Side-chain changes in a minibinder against a STAS domain protein

The target is a STAS domain-containing protein from Actinomycetes, and the sequence used here may be a single domain of it. Its binding site is formed mainly by two helical stretches and the adjoining loops, with nonpolar side chains lying among serines and charged groups.

Target sequence: MHVIVGTDRTRIVLSGEVDADLGPELQEATAEAEQRGLPIEVDAHHVTFMDSSGVAFLARLSIRSEHRVRLLRVPPTVRFLLEVTRIGELLDVVDDDDTAEPFEPVDSTTP

Starting binder, 70 residues: NNHNREPTTAENPPVIIEFLEDLYGMLQGDRRRKIRELGYGKASPVEIRRVEKILDAIAKKIAELKALLA

Here is the predicted structure of the unmutated complex.
Amino acid sequence: MHVIVGTDRTRIVLSGEVDADLGPELQEATAEAEQRGLPIEVDAHHVTFMDSSGVAFLARLSIRSEHRVRLLRVPPTVRFLLEVTRIGELLDVVDDDDTAEPFEPVDSTTP
Amino acid sequence: NNHNREPTTAENPPVIIEFLEDLYGMLQGDRRRKIRELGYGKASPVEIRRVEKILDAIAKKIAELKALLA
Repeated sequence: MHVIVGTDRTRIVLSGEVDADLGPELQEATAEAEQRGLPIEVDAHHVTFMDSSGVAFLARLSIRSEHRVRLLRVPPTVRFLLEVTRIGELLDVVDDDDTAEPFEPVDSTTP
Repeated sequence: NNHNREPTTAENPPVIIEFLEDLYGMLQGDRRRKIRELGYGKASPVEIRRVEKILDAIAKKIAELKALLA
């Protein structure tokens, strides 16, 4: 899990299993995002599993953020959980790959 | 075709209900903590309202699924 802070937003990158074992890391990411006060994006492209702790994390971000949290590249398993819990209604779920990319990897800028 | 509900993605309503109840419990704990903190002037009433709306939606979903099992 990584937190990337830009000039106009904070991106939280989730990967692998998002469960209770990540609790402290998720709490730190939430606190850092809240401290920054910028719009939050969560990238779920590499998430392989999520339990109720993971969904609670997304809900907590939504509760604390002044902006709707954007959730990027949602795998089918995560999409199902958001639908059944209705937490997806609190988020701006972005499934489109042609969304503008504010954080391009530095490697992709080589001429 | 049978009296069991076979959700496609793995889950029949009892498993989904358990997931929802776990989620509810965590957010209800958050709510109780925020209410306690409000008493000390350290919490936002807006955040408490947001948590309460989410809890209400989850509780309604749990009730809907339990009614389907009845």

The binder has an N-terminal loop followed by two helices. Its first helix lies across the target from Asp51 to Arg60 and also reaches Leu81, Val84 and Thr85, while its second meets target Ile63, Arg64 and Leu90. All structures here, and all verdicts on whether a change helps, hurts or leaves binding alone, are computed rather than measured. Each variant is made from the running best, initially the starting binder, and compared with it.

L20S replaces a leucine in the binder's first helix that rests against target Thr85. The change is predicted to weaken binding greatly. The variant cannot be placed on the target with confidence, so there are no serine contacts to describe. A reasonable inference is that the interface, or the helix supporting it, needs the nonpolar bulk of leucine.

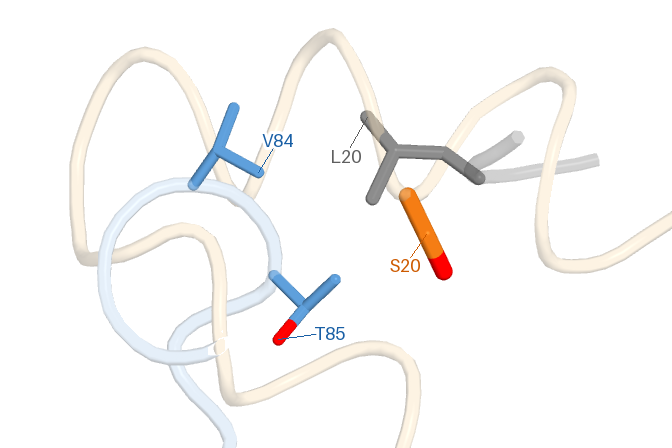
L20S is shown near target Val84 and Thr85, with the variant laid onto the earlier design's pose, the old side chain gray, the new one orange and target residues blue. The close-ups each come from a single predicted structure, whose polar contacts are dashed; a bond that most other predictions lack is treated as absent in the text.

F19Q alters the neighboring binder position, where the phenylalanine ring touches target Asp51, Ser52, Val55, Leu81 and Thr85. This variant comes out far behind in the prediction. Glutamine stays against Asp51 and makes a hydrogen bond to the Ser52 backbone, but no longer reaches Val55, Leu81 or Thr85. The ring spans both helical stretches of the site, and a polar contact on one side apparently cannot replace that.

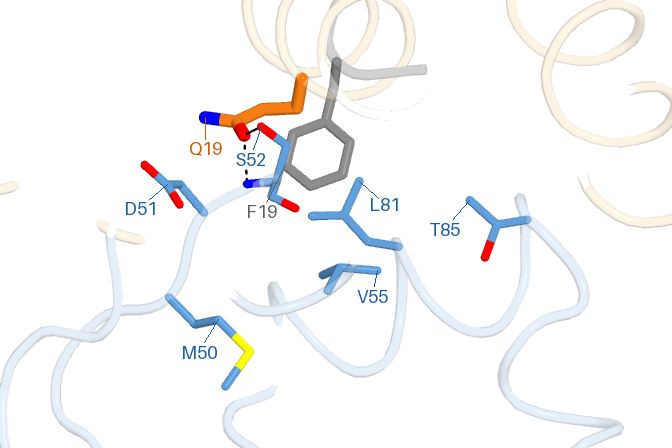
F19Q is shown with target Met50, Asp51, Ser52, Val55, Leu81 and Thr85.

F19S puts a small hydroxyl-bearing side chain in place of the same ring. It is strongly disfavored by the calculation, and no reliable bound arrangement emerges. Serine would presumably leave most of the space between target Val55 and Leu81 unfilled.

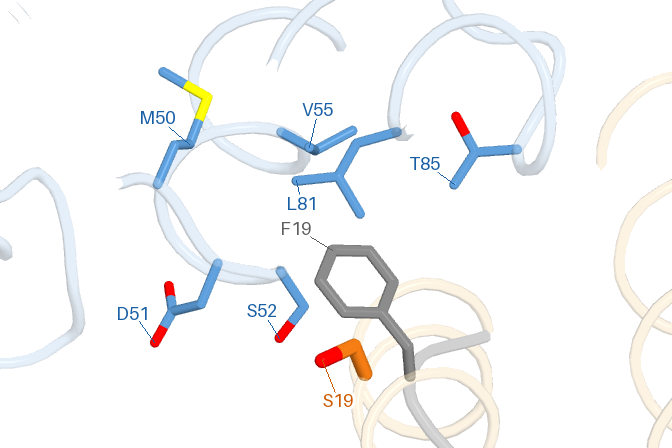
F19S is drawn among target residues including Ser52, Val55, Leu81 and Thr85.

E47Y changes a glutamate in the binder's second helix that lies against target Ile63 and Arg64. Predicted binding is essentially unchanged, and the starting binder remains the running best. Tyrosine touches the same residues, which suggests that its ring offers this surface no net advantage over glutamate.

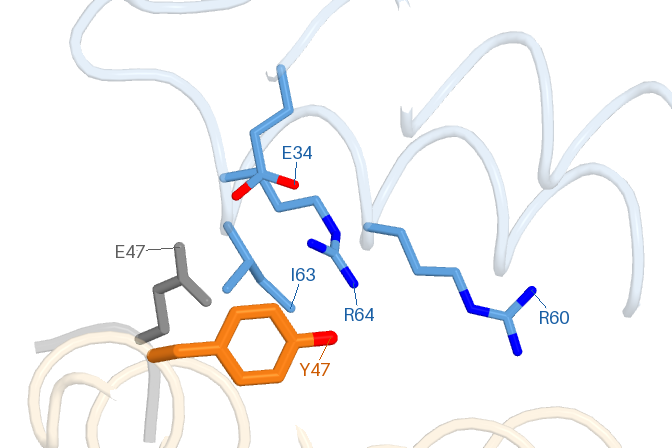
E47Y is shown beside target Glu34, Arg60, Ile63 and Arg64.

R50W replaces a binder arginine that leans on target Ile63 and hydrogen-bonds to its backbone. The predicted effect is negative. Tryptophan gives up both interactions and settles against target Leu90. It seems that the new nonpolar contact is worth less than a long, flexible donor that can reach the target's main chain.

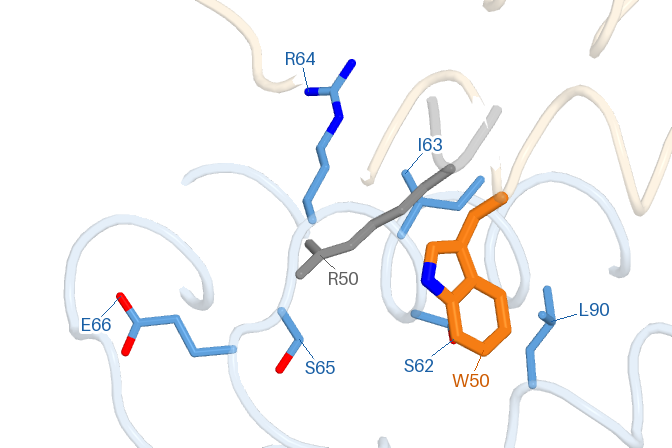
R50W is shown with target residues Ser62 through Glu66 and Leu90.

F19N exchanges the binder ring that bridges target Val55 and Leu81 for a short amide. The calculation puts it far behind the running best and finds no convincing placement on the target. Glutamine, serine and asparagine share this large predicted loss, most simply explained by a need for a big hydrophobic side chain. Whether it must be aromatic is not settled by these variants.

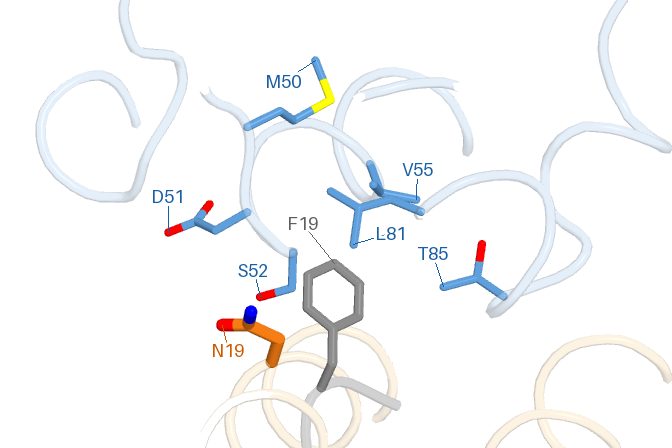
F19N appears with target residues including Asp51, Val55, Leu81 and Thr85.

N1S changes the binder's first residue, a loop asparagine with no persistent contact with the target. The variant is favored by the calculation and becomes the running best, so Ser1 is carried forward. Serine makes no lasting contact either, and the interface offers no explanation for the gain.

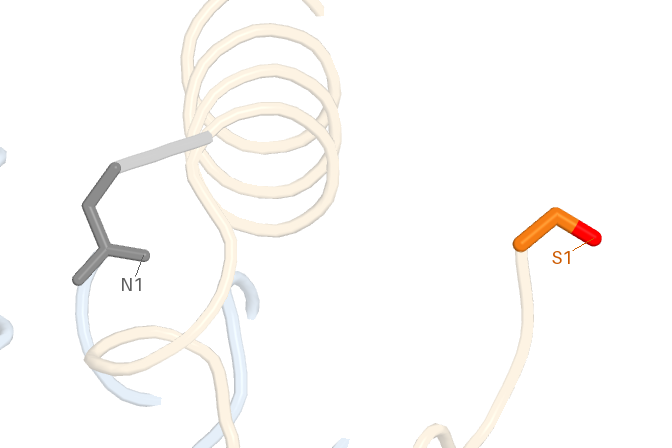
N1S is shown with the old binder laid onto the new pose and no target residue near enough to draw.

T8P/K34L changes binder Thr8, a loop residue without a stable target contact, and Lys34, which sits in the first helix with its positive charge near target Arg64. The pair is predicted to strengthen binding, and both changes join the running best. Pro8 now rests on target Leu81, and Leu34 lies along Arg64. Elsewhere, binder Arg5 forms a salt bridge with target Asp19, while Arg64 gains a salt bridge with binder Glu37 and a backbone hydrogen bond with binder Lys42. Proline may steady the loop against the target, and leucine may relieve charge repulsion, but neither can be credited separately.

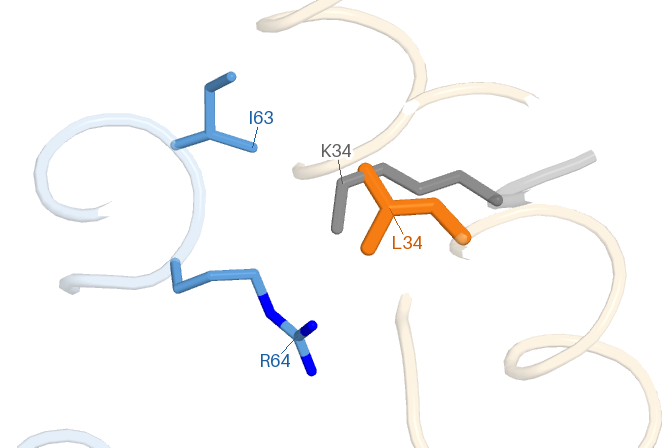
K34L is shown next to target Ile63 and Arg64.

R50K/L68K makes two changes in the binder's second helix. Arg50 at this stage touches target Ile63 and hydrogen-bonds to the backbone of Ile63 and Ser65, whereas Leu68 has no regular target partner. The prediction is level with the running best, and neither change is kept. Lys50 preserves the arginine's contacts and also reaches the backbone of target Ser62, while Lys68 stays out of the interface. Taken with the tryptophan result, this suggests that position 50 suits a flexible, positively charged donor of either kind.

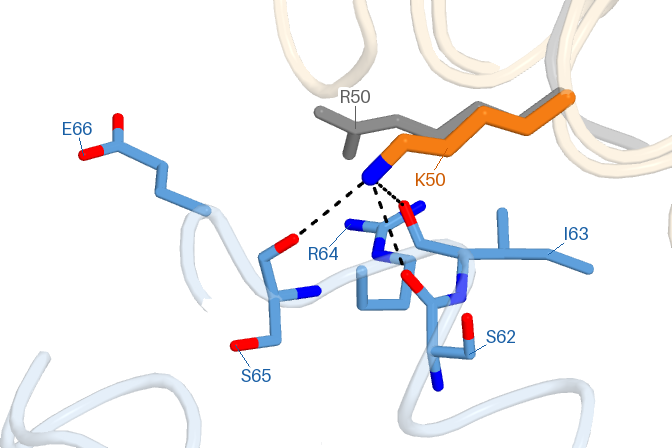
R50K is shown along target residues Ser62 through Glu66.

D30L replaces an aspartate in the binder's first helix that lies against target Arg60 and forms a salt bridge with it. The predicted effect is neutral, so Asp30 stays. Leucine still touches Arg60 without the charge pairing. Binder Leu20 also loses contact with target Thr85, and binder Arg50 its bond to target Ser65. Packing along the arginine's aliphatic stem may make up for the salt bridge, or the bridge may contribute little.

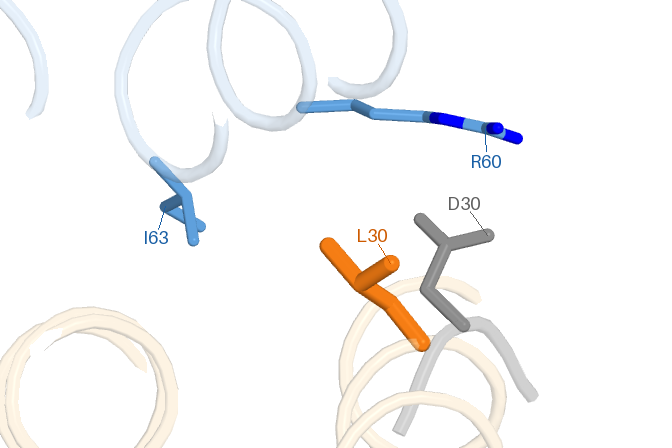
D30L is shown with target Arg60 and Ile63.

P45I alters a proline early in the binder's second helix that does not consistently touch the target. The calculation has no real preference between the two, and proline is retained. Isoleucine likewise finds no partner. The contact of binder Leu20 with target Thr85 lapses again, at no evident cost.

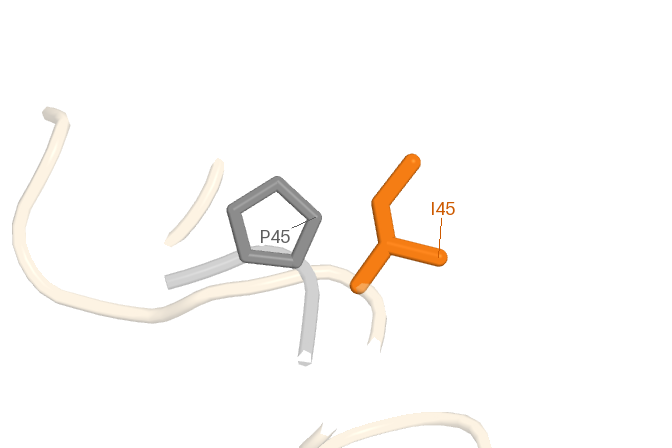
P45I is shown with no target residue close enough to be drawn.

K53F replaces a second-helix lysine of the binder that also lacks a sustained target contact. This variant comes out ahead in the prediction and becomes the running best. Phe53 lies against target Arg86, Glu89 and Leu90. Further along the helix, binder Ala57 meets target Arg86 and binder Ile58 meets target Thr85, although Leu20 of the binder lets go of Thr85. The likely reason for the gain is that the ring covers Leu90 and the aliphatic parts of its charged neighbors, bringing more of the second helix into the interface.

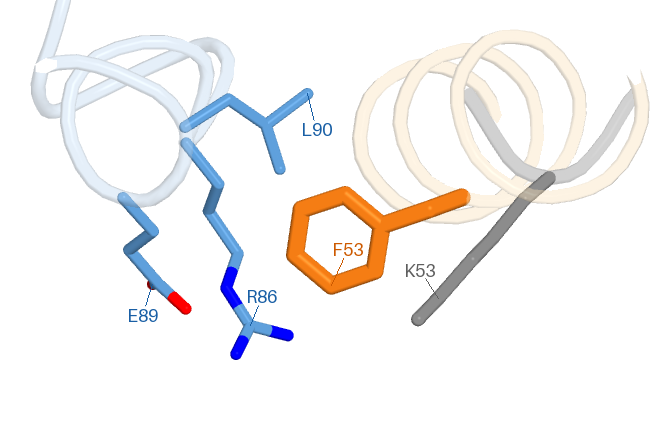
K53F is shown with target Arg86, Glu89 and Leu90.

E47W/V51I enlarges two binder residues that touch target Ile63, with Glu47 also lying against target Arg64 and by now forming a salt bridge with it. Predicted binding stays about the same, and the pair is not carried forward. Trp47 contacts both target residues and Ile51 remains on Ile63, but Arg64 loses the salt bridge and its contacts with binder Leu34 and Lys42. The extra bulk may simply trade one set of interactions for another.

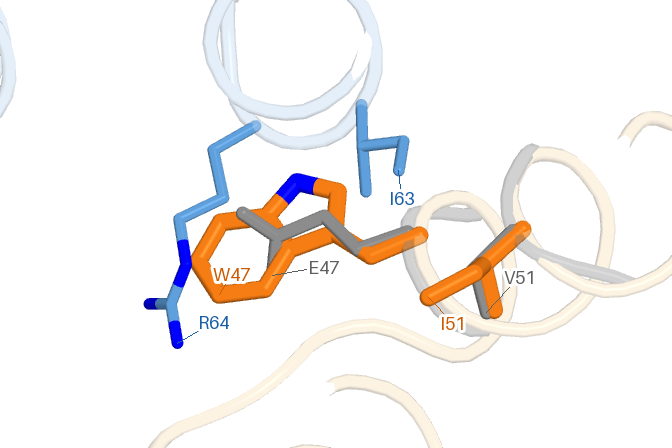
E47W/V51I is shown against target Ile63 and Arg64.

A10V/L23H changes binder Ala10, a loop residue resting on target Phe80, and Leu23, a first-helix residue seated against target Val55, Ala56 and Thr85. The predicted effect is strongly negative. Val10 only grazes Phe80. His23 keeps the leucine's neighbors, but binder Phe19 and Ile58 both lose touch with Thr85. A polar imidazole probably fits this largely nonpolar patch poorly, though the valine may share the blame.

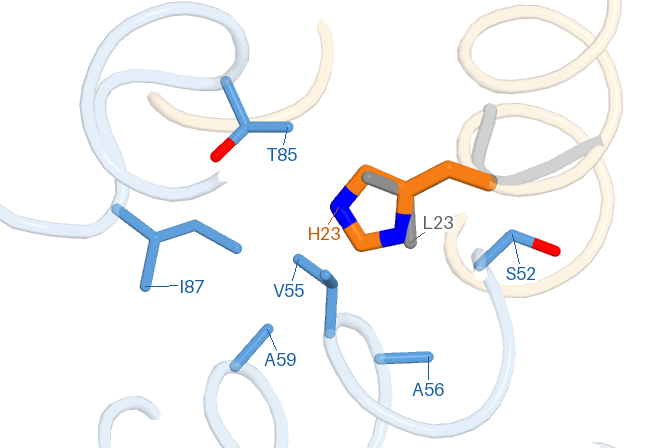
L23H is drawn among target Ser52, Val55, Ala56, Ala59, Thr85 and Ile87.

E47W on its own replaces the binder glutamate that touches target Ile63 and pairs with Arg64. It is neither favored nor disfavored by the calculation, so Glu47 remains. Tryptophan covers both residues, while Arg64 again parts from binder Leu34 and Lys42, and binder Met26 loses target Ser53. The rearrangement around Arg64 therefore does not require V51I. As with tyrosine, an aromatic side chain here seems to bring no net benefit.

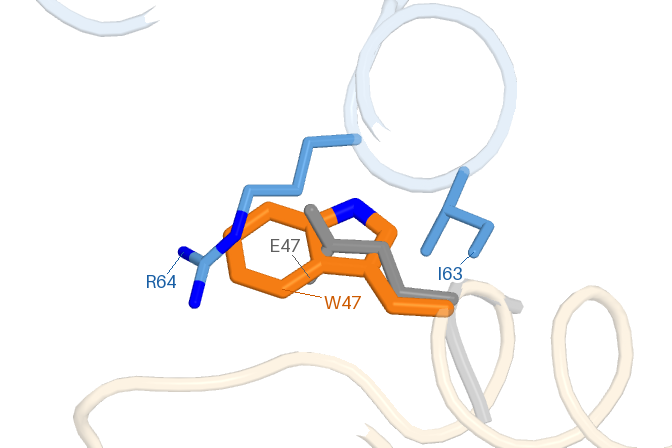
E47W is shown beside target Ile63 and Arg64.

A10I/L23Q again changes the binder alanine on target Phe80 and the leucine on target Val55, Ala56 and Thr85. The combination is predicted to weaken binding. Ile10 holds on to Phe80. Gln23 stays against Val55 and Ala56 and hydrogen-bonds to the target backbone at Ser52 and Ala56, but leaves Thr85, and binder Lys61 loses target Val84. The new bonds may partly offset the cost of burying a polar group, which would fit a smaller loss than with histidine. Position 10 changes in both variants, however, so the role of position 23 remains an inference.

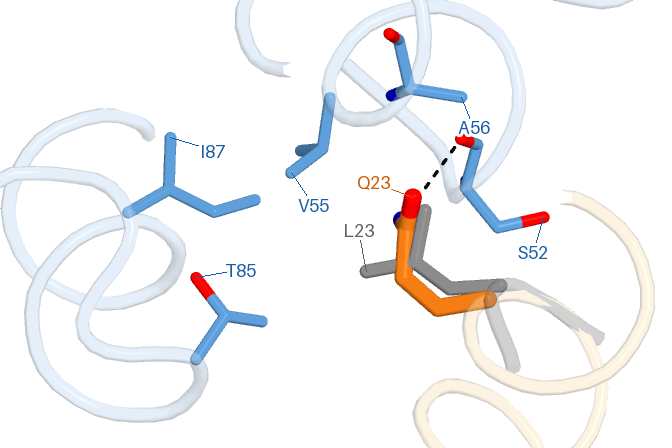
L23Q is shown with target Ser52, Val55, Ala56, Thr85 and Ile87.

V51I/K60E lengthens binder Val51, which touches target Ile63, and reverses the charge of binder Lys60, which has no enduring target contact. The variant roughly ties with the running best in the prediction and is set aside. Ile51 still meets only Ile63, and Glu60 does not engage the target, so neither appears to add anything.

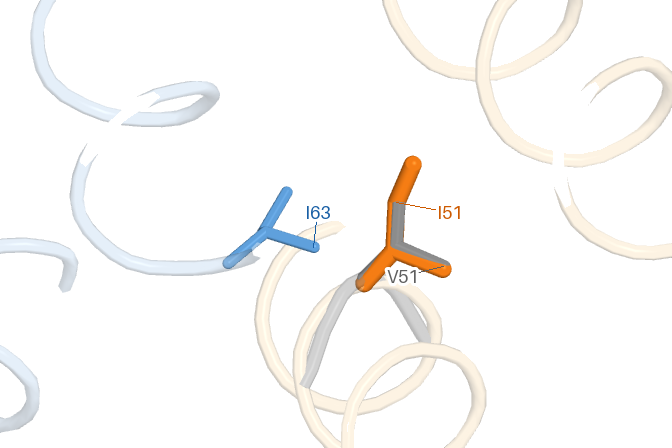
V51I is shown next to target Ile63.

The best design overall is N1S/T8P/K34L/K53F, which comes out far ahead of the starting binder in the prediction and has a confidently modelled interface.

Its sequence: SNHNREPPTAENPPVIIEFLEDLYGMLQGDRRRLIRELGYGKASPVEIRRVEFILDAIAKKIAELKALLA

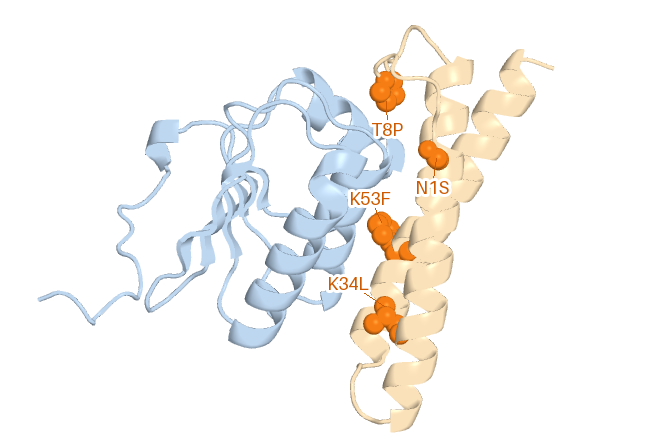
The whole final complex is shown with the target pale blue, the binder pale orange and the side chains that differ from the start as orange spheres.

Against this target, the predictions favor a hydrophobic face on the binder's first helix. Phe19 bridges target Val55 and Leu81, Leu20 lies on target Val84 in the final model, and Leu23 covers target Val55, Ala56 and Thr85. On the second helix they favor a flexible, positively charged donor at position 50 for the target backbone around Ile63, and phenylalanine over lysine at position 53, against target Arg86, Glu89 and Leu90. Binder Pro8 on target Leu81 and an uncharged Leu34 beside target Arg64 are favored as a pair, and Ser1 is favored for reasons the contacts do not reveal.

The calculation is largely indifferent to the changes tried at binder positions 30, 45, 47 and 51, so added hydrophobic bulk is not enough by itself. What the predictions advise against is a smaller, polar side chain at position 19 or 20, tryptophan in place of the donor at position 50 and, on the less direct evidence of paired changes, a polar residue at position 23, even one that makes new hydrogen bonds.